A binder for this site has to cover greasy side chains while accommodating the charges scattered among them. The target is a DUF503 domain-containing protein from Myxococcia, possibly just one domain of it. The site pairs a helix carrying leucine, valine and aspartates with strands that set an arginine among hydrophobic residues.

The target sequence: MVVGVVKLRFALPGCASLKDKRRALRSLLDRARSRFTVAVGEVGALEDPASAELGLATVGNDRRVVNAALDQVVSFLDSGGEAVLTERTLEILNL

The starting binder, a nanobody: QVQLVESGGGLVQAGGSLRLSCAASGIDFSIYSLAWYRQDPGKQRALVARIGLGGGTYYDDSVKGRFTISRDNAKNTVHLQMNSLKPEDTAVYYCNARRLLYIGDYWGQGTQVTVSS

This is the structural model for those sequences.
């Protein structure tokens, strides 16, 4: 069994307040969940209006397939223009 | 074979401007996160600016309001407009292309920027 886990940090250049961030992030995550079978959520930087820490996870039987699946989700998150990926930490675990 | 080629560096007086350009062959920039990094002697490369797949931008605090990153996917290029240059901006600047979770970045050869006081 292969488990992919990634922690991502996004800059949110259009957000000036936590209210702006929460609205933008809710919209982004809802769209991601509707398009992909993936566990995704905000996991840090909760009080920073200019950034968000997101966690992603998925499972499969091949490391390359799991990496490609997570990369598609991350590419989608970065493609809308409202969020810019600045950091990432990927772990692919063989269990 | 992937190649990133930087241009536009050089010597400029403080308060001046430069426009760095990076052209790629062997990859399609449209699916890459693009960035400019700088390197000071004896230090690791530091992120200056990044532009995401959707055109969102991030800047280091030291360059906000002075530098502008832009991409032209049709021409397979990324640019850094550097205005109001300071002697502290003196460094080697590198073009970077990153597939978000894929192993390995692509890097240019670097272009020297020197700002005289």
């Amino acid at each position: 069994m292969v488990v992919g886990v990634v922690k991502l940090r996004f800059a949110l250049p259009g957000c000036a307040s936590l209210k702006d961030k929460r609205r933008a992030l809710r919209s982004l995550l809802d769209r991601a969940r509707s398009r992909f079978t993936v566990a995704v959520g905000e996991v840090g930087a909760l009080e920073d209006p200019a950034s968000a820490e997101l966690g992603l996870a998925t499972v499969g039987n091949d490391r390359r397939v799991v990496n490609a699946a997570l990369d598609q989700v991350v590419s989608f998150l970065d493609s809308g223009g409202e969020a810019v990926l600045t950091e990432r930490t990927l772990e692919i675990l063989n269990l | 074979q992937v190649q990133l080629v930087e241009s536009g560096g050089g010597l400029v007086q403080a308060g001046g401007s430069l426009r760095l350009s990076c052209a790629a062959s062997g990859i399609d920039f449209s699916i890459y996160s693009l960035a400019w990094y700088r390197q000071d002697p004896g230090k690791q490369r530091a992120l200056v600016a990044r532009i995401g797949l959707g055109g969102g931008t991030y800047y280091d605090d030291s360059v906000k309001g002075r530098f502008t990153i832009s991409r032209d996917n049709a021409k397979n290029t990324v640019h850094l407009q550097m205005n109001s240059l300071k002697p502290e901006d003196t460094a080697v600047y590198y073009c970077n292309a990153r597939r978000l979770l894929y192993i390995g970045d692509y890097w240019g050869q670097g272009t020297q920027v020197t700002v005289s006081s």

All structures and binding effects here are inferred by computation, and none has been measured. Numbering runs sequentially along each chain, with no antibody scheme. Every change is made in the binder's CDR2 (positions in the 50s) or CDR3 (98 to 105), and each candidate is compared with the best design so far, the parent sequence.

## Candidate 1: L53→I

After L53→I, the binder is predicted to bind more loosely. L53 rests against S75, D78 and S79 on the target helix, and its backbone hydrogen-bonds to D78. The variant has no reliable bound model, so the contacts offer no explanation. Leucine stays.

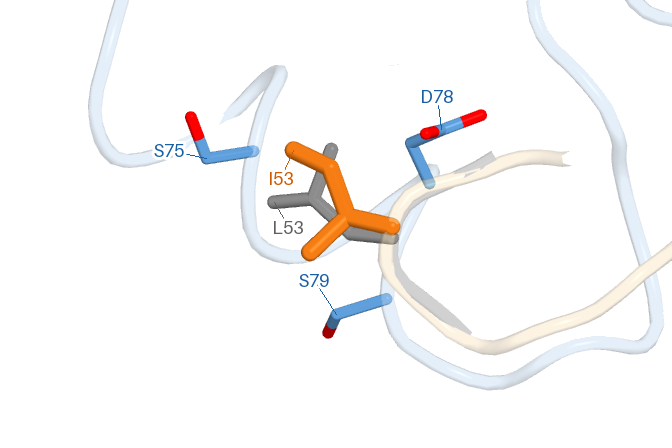
L53→I near target S75, D78 and S79, with the old side chain in gray, the new one in orange and target residues in blue. The close-ups each come from a single predicted structure, whose polar contacts are dashed; a bond that most other predictions lack is treated as absent in the text.

## Candidate 2: R98→M

In silico, R98→M improves affinity over the parent sequence. R98 holds its positive charge close to the target's R88. Methionine keeps the packing against R88, adds target L85 and presumably relieves the repulsion. R88 also gains a salt bridge with binder D105 and a hydrogen bond to the backbone of binder R99. The change is carried forward.

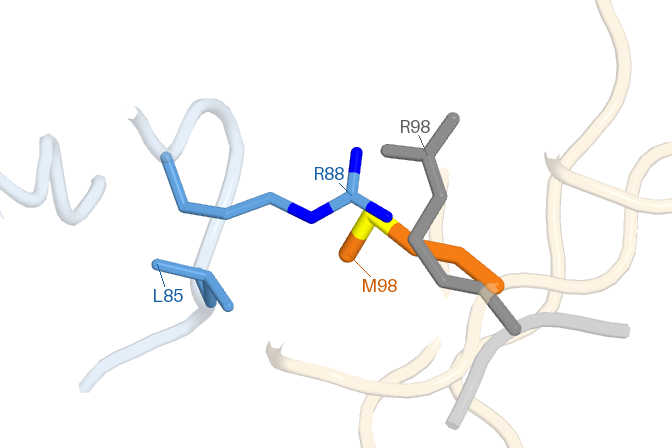
R98→M beside target L85 and R88.

## Candidate 3: G52→S, L101→T

Compared with the parent sequence, G52→S with L101→T produces tighter predicted binding. Where glycine hardly reaches the target, S52 hydrogen-bonds to the backbone of D78 and leans on V84. T101 gives up leucine's hold on target V6, L70, D71 and V74, but binder L100 now covers part of that patch. The credit cannot be divided, and both changes are kept.

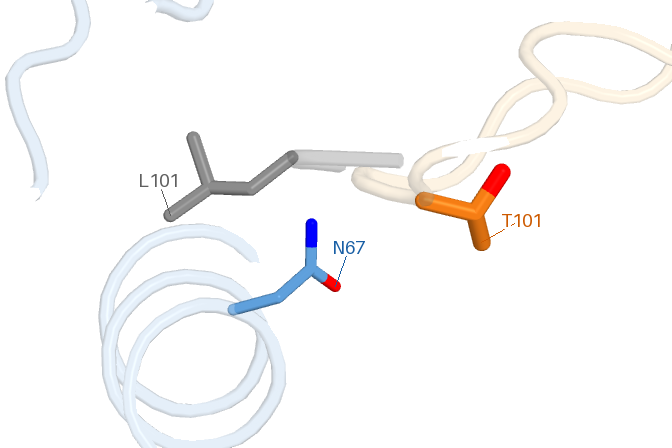
L101→T near target N67, with the old binder laid onto the new pose.

## Candidate 4: M98→V

Predicted affinity after M98→V stands far below that of the parent sequence. Valine still touches target R88 but loses L85. Since it is uncharged too, removing the repulsion seems to be only part of the story: methionine's reach probably matters as well. M98 remains.

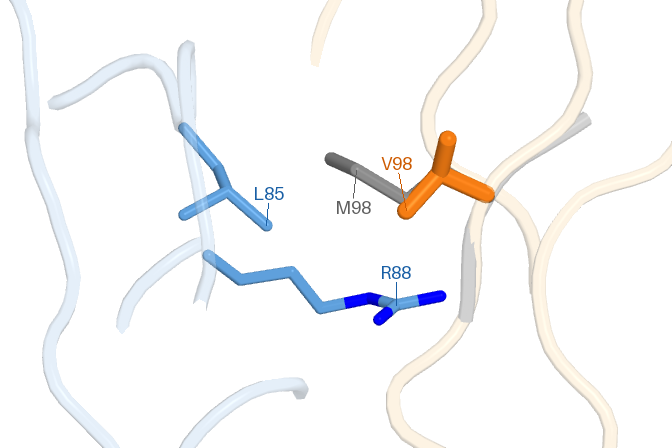
M98→V next to target L85 and R88.

## Candidate 5: M98→D, R99→S, Y102→K

After M98→D, R99→S and Y102→K, the binder is expected to bind far more loosely, and no convincing pose emerges. Aspartate puts a charge where methionine meets target L85, and serine cannot replace R99's salt bridge to target D71. Lysine brings a positive charge where Y102 lies against target R63, N67 and I92. Any of these could hurt, and none is kept.

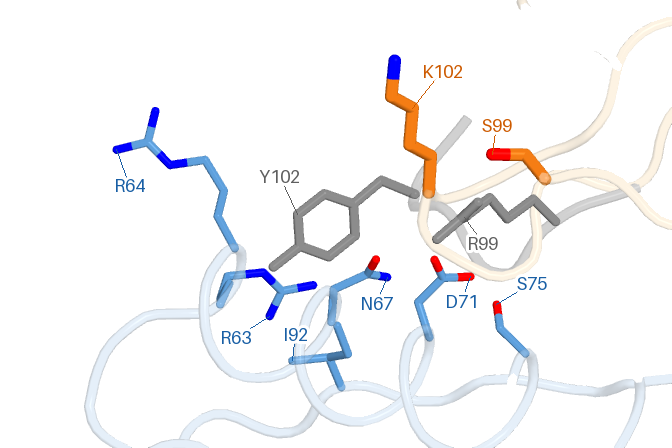
Y102→K and R99→S laid onto the earlier design's pose, with target R63, R64, N67, D71, S75 and I92.

## Candidate 6: L53→F, Y58→F, Y102→I

With L53→F, Y58→F and Y102→I, computed affinity declines sharply. F58 preserves the packing on target A11, V84 and T86, while F53 trades target S75 for S79. I102 loses tyrosine's hydrogen bonds to the backbone of target R63 and R64 and only grazes the helix. The blame cannot be assigned to one change, and all are dropped.

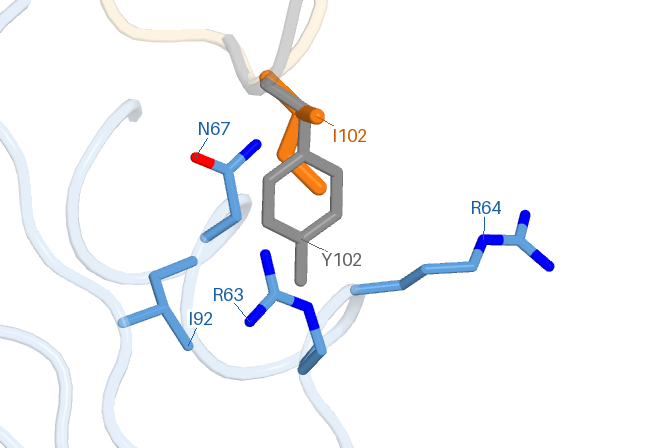
Y102→I near target R63, R64, N67 and I92.

## Candidate 7: G56→Y, L100→K

G56→Y with L100→K produces much looser predicted binding than the parent sequence, with no dependable pose. L100 sits against target L70, D71 and L90, where lysine could be costly to bury despite the nearby aspartate. Tyrosine at 56 may also crowd the turn near target G81. The parent sequence stands.

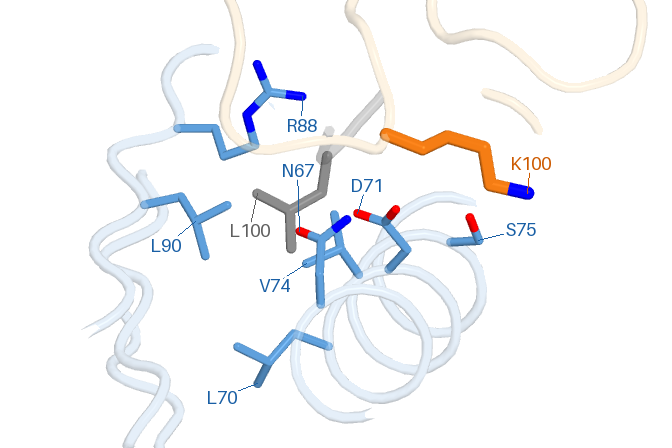
L100→K among target N67, L70, D71, V74, S75, R88 and L90.

## Candidate 8: Y58→N, R99→Q

Modelled affinity after Y58→N and R99→Q falls well below that of the parent sequence. N58 no longer reaches target T86. Q99 keeps the backbone hydrogen bond to target R88, but its neutral side chain cannot form the salt bridge with D71, a plausible cost. Binder R50 and L100 also lose hydrogen bonds. Neither change is kept.

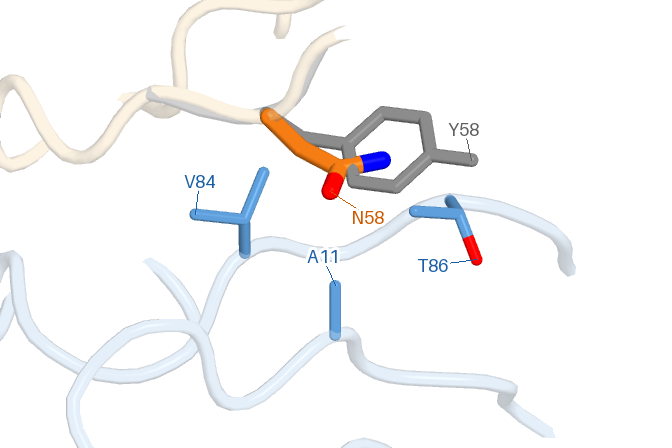
Y58→N beside target A11, V84 and T86.

## Candidate 9: R50→L, T101→D, Y102→A

After R50→L, T101→D and Y102→A, the binder is predicted to bind much more weakly, and its position is uncertain. Leucine cannot supply R50's hydrogen bond to the backbone of target L85. Alanine removes the ring lying on the target helix, and aspartate adds a charge near target L90. The effects cannot be separated, and the set is discarded.

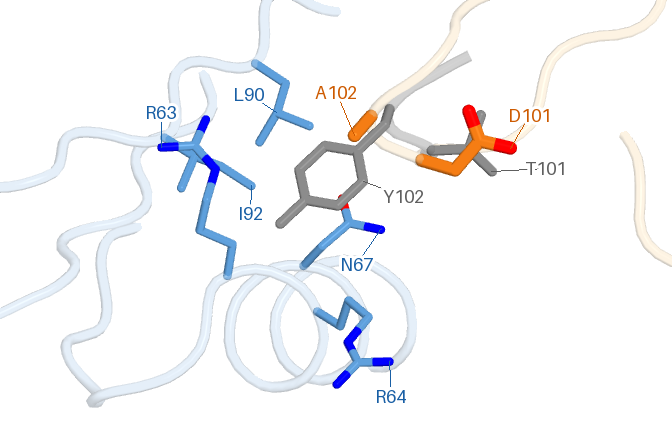
Y102→A and T101→D near target R63, R64, N67, L90 and I92.

## Candidate 10: L100→W

In silico, L100→W lowers affinity relative to the parent sequence. Tryptophan touches more of the target, adding V6 and V74, but position 100 loses its backbone hydrogen bond to D71. Binder L53 also loses its backbone-to-backbone bond with target D78. The bulky ring may nudge the loops out of place, and leucine stays.

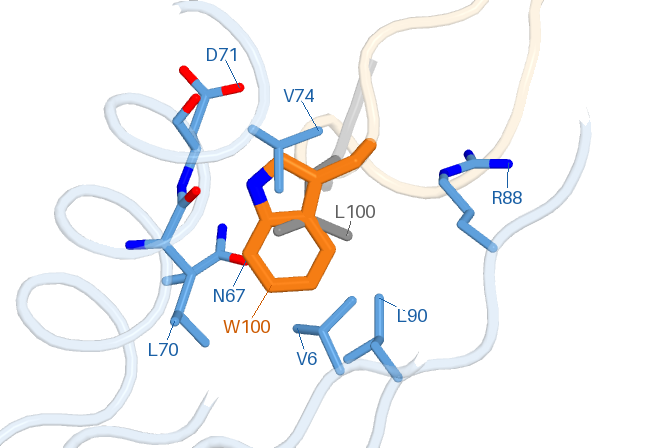
L100→W among target V6, N67, L70, D71, V74, R88 and L90.

## Candidate 11: S52→G, G56→A

Against the parent sequence, S52→G with G56→A produces looser predicted binding. A56 gains contact with target G81, while glycine at 52 gives up the hydrogen bond to target D78 and most of the contact with V84. The missing serine is the likelier cause, though it is not tested alone. Both changes are set aside.

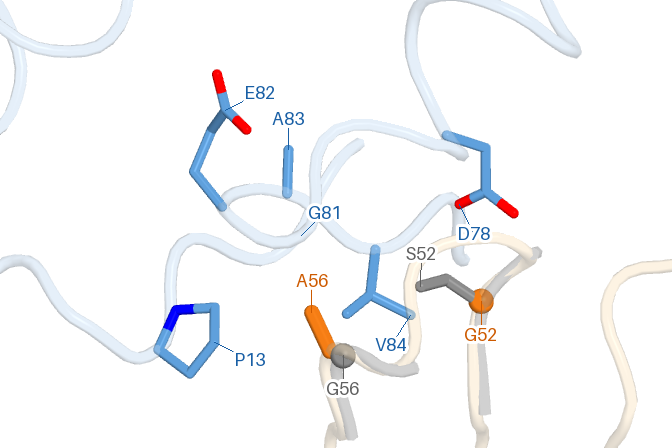
S52→G and G56→A near target P13, D78, G81, E82, A83 and V84.

## Candidate 12: R50→Y, T57→M

Expected affinity after R50→Y and T57→M stands far below that of the parent sequence, and the complex cannot be modelled with confidence. R50 lies on target V84 and hydrogen-bonds to the backbone of L85, an arrangement a stiff ring may struggle to copy. T57 only brushes target P13 and V84, leaving methionine's role unclear. Neither is adopted.

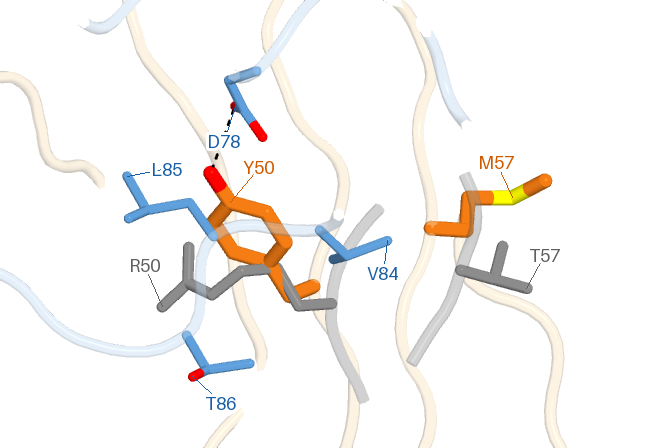
R50→Y and T57→M beside target D78, V84, L85 and T86.

## Candidate 13: G54→F, Y58→V, D105→N

After G54→F, Y58→V and D105→N, the binder is expected to bind far less tightly, with no trustworthy pose. G54 makes a backbone-to-backbone hydrogen bond with target D78, an approach that may leave little room for a ring. Valine shortens the reach toward target A11, V84 and T86, and asparagine removes the charge paired with target R88. All are dropped.

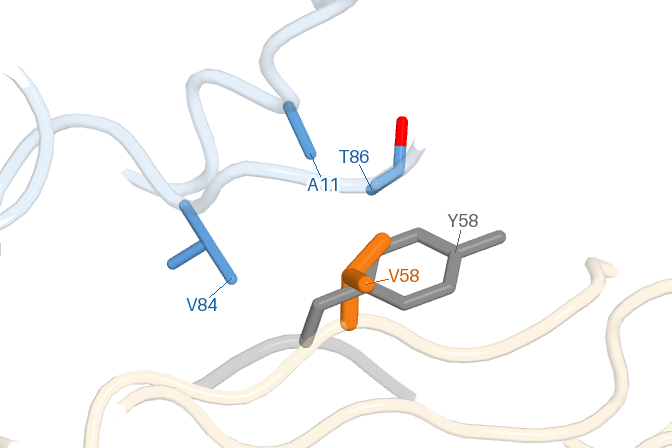
Y58→V near target A11, V84 and T86.

## Candidate 14: G54→N, R99→P

With G54→N and R99→P, computed affinity drops steeply, and no clear pose is found. Proline removes the salt bridge to target D71 and constrains CDR3. Asparagine may disturb the close backbone approach to target D78. Either could be responsible, and the parent sequence is unchanged.

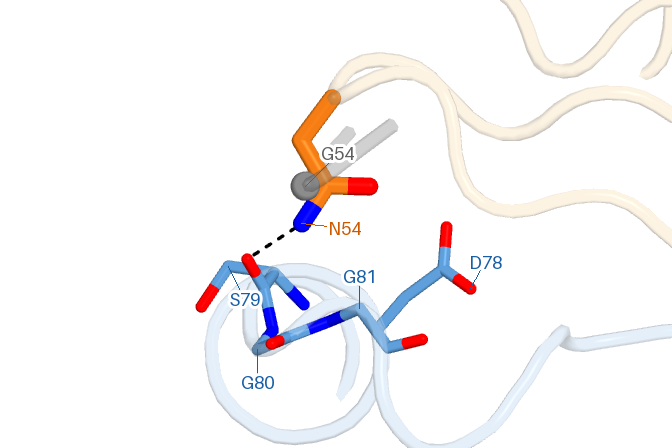
G54→N beside target D78, S79, G80 and G81.

## Candidate 15: R50→K, S52→G, T57→S

Together, R50→K, S52→G and T57→S produce weaker predicted binding than the parent sequence. K50 lies along target V84, L85 and T86 but lacks arginine's hydrogen bond. G52 again forfeits the bond to target D78, and S57 stays peripheral. Extra packing apparently fails to repay the lost polar contacts, and nothing is carried forward.

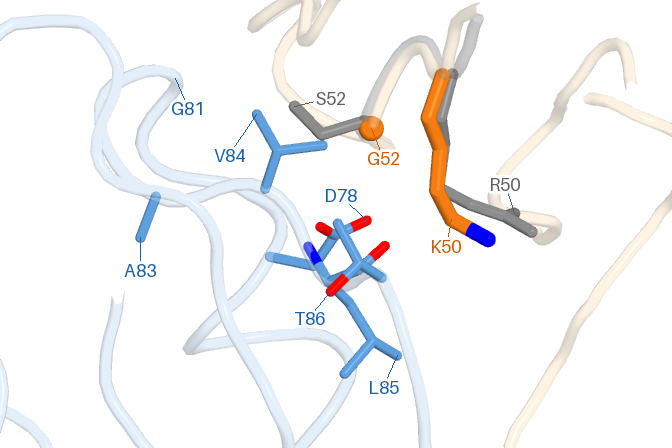
R50→K and S52→G near target D78, G81, A83, V84, L85 and T86.

## Candidate 16: S52→A, L53→I, R99→P

Predicted affinity after S52→A, L53→I and R99→P sits far below that of the parent sequence. A52 keeps target V84 but has no hydroxyl for D78, and I53 shifts from target S75 toward S79. P99 retains a backbone bond to target R88 while losing D71. Several grips on the helix loosen at once, and the changes are discarded.

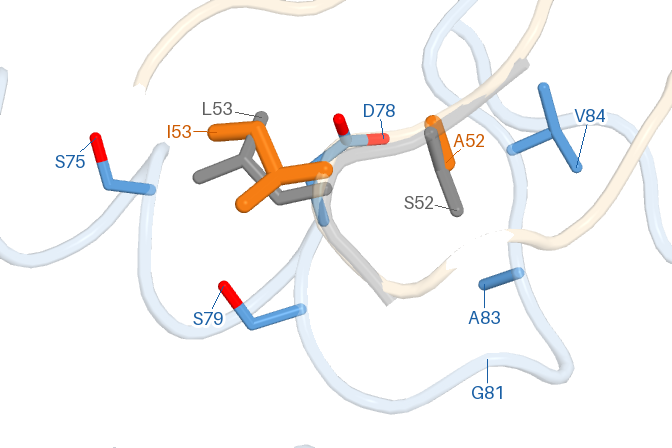
L53→I and S52→A near target S75, D78, S79, G81, A83 and V84.

## Candidate 17: G56→A, Y58→L, I103→N

After G56→A, Y58→L and I103→N, the binder is predicted to bind more tightly. A56 meets target E82, L58 keeps A11 and V84 while releasing T86, and position 103 has no steady contact before or after. Binder L100 gains target R88, but R50 and L53 each lose a hydrogen bond. These mixed shifts do not clearly explain the gain. All three changes join the parent sequence.

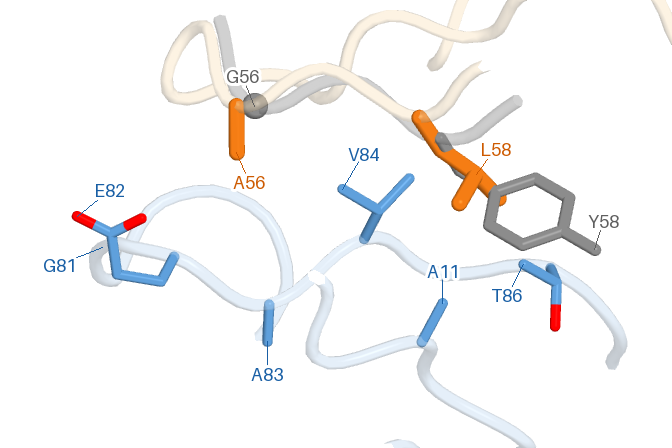
Y58→L and G56→A beside target A11, G81, E82, A83, V84 and T86.

## Candidate 18: Y102→V

In silico, the Y102→V variant's affinity is about on par with the parent sequence. Y102 now rests only on target I92, and valine just skims N67. The ring seems to contribute little in this pose, a caution against blaming position 102 for the earlier losses. With no clear gain, tyrosine stays.

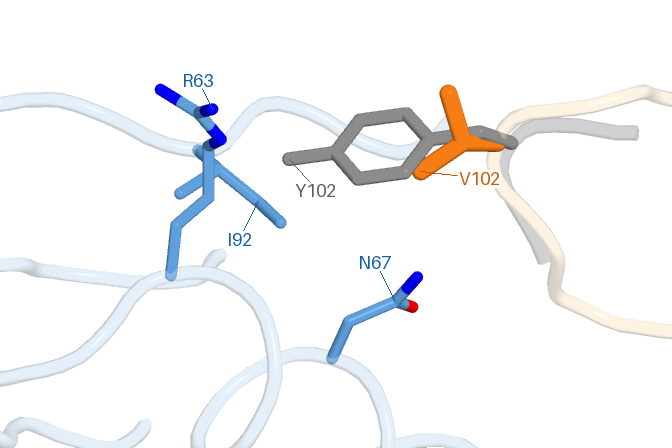
Y102→V near target R63, N67 and I92.

## Candidate 19: L100→W

Compared with the current parent sequence, L100→W produces looser predicted binding. Tryptophan picks up target L85 but leaves V6, L70 and L90, and the backbone hydrogen bond to D71 disappears. That bond is lost in both tryptophan variants, suggesting that leucine's size lets side chain and backbone engage together. L100 is retained.

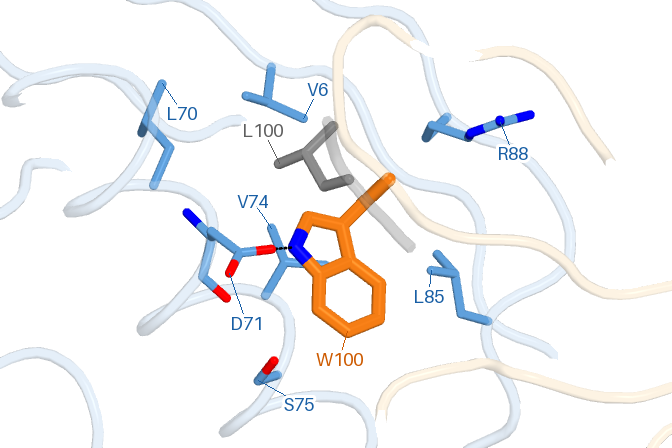
L100→W among target V6, L70, D71, V74, S75, L85 and R88.

## What this target wants

The best design overall is candidate 17, carrying G52→S, G56→A, Y58→L, R98→M, L101→T and I103→N. Its predicted binding is far better than that of the start, though the modelled interface is only moderately confident.

The final sequence: QVQLVESGGGLVQAGGSLRLSCAASGIDFSIYSLAWYRQDPGKQRALVARISLGGATLYDDSVKGRFTISRDNAKNTVHLQMNSLKPEDTAVYYCNAMRLTYNGDYWGQGTQVTVSS

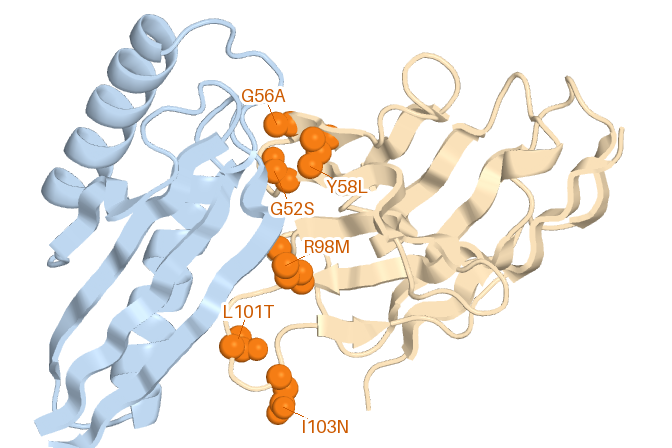
The whole final complex, with the target in pale blue, the binder in pale orange and side chains that differ from the start as orange spheres.

In CDR3, the predictions favor a long, uncharged side chain at 98 that reaches target L85 and R88, and leucine at 100 for the patch around target V6, L70, V74 and L90. These choices rest on single changes. They also lean toward opposite charges, with binder R99 meeting target D71 and binder D105 meeting target R88, although those residues are only ever changed alongside others.

In CDR2, the predictions favor a close fit around target D78: a small hydrogen-bond donor at 52, leucine at 53 and glycine at 54. R50 and L58 cover target V84, and alanine fits at 56. Apart from position 53, this evidence comes from combined changes. Binder positions 101 to 103 have little hold on the target in the final model.

The predictions argue against a positive charge at 98 facing target R88, a short valine in the same place, isoleucine at 53 and tryptophan at 100. Here, touching more of the target seems a poor trade when it costs the hydrogen bonds to D71 and D78.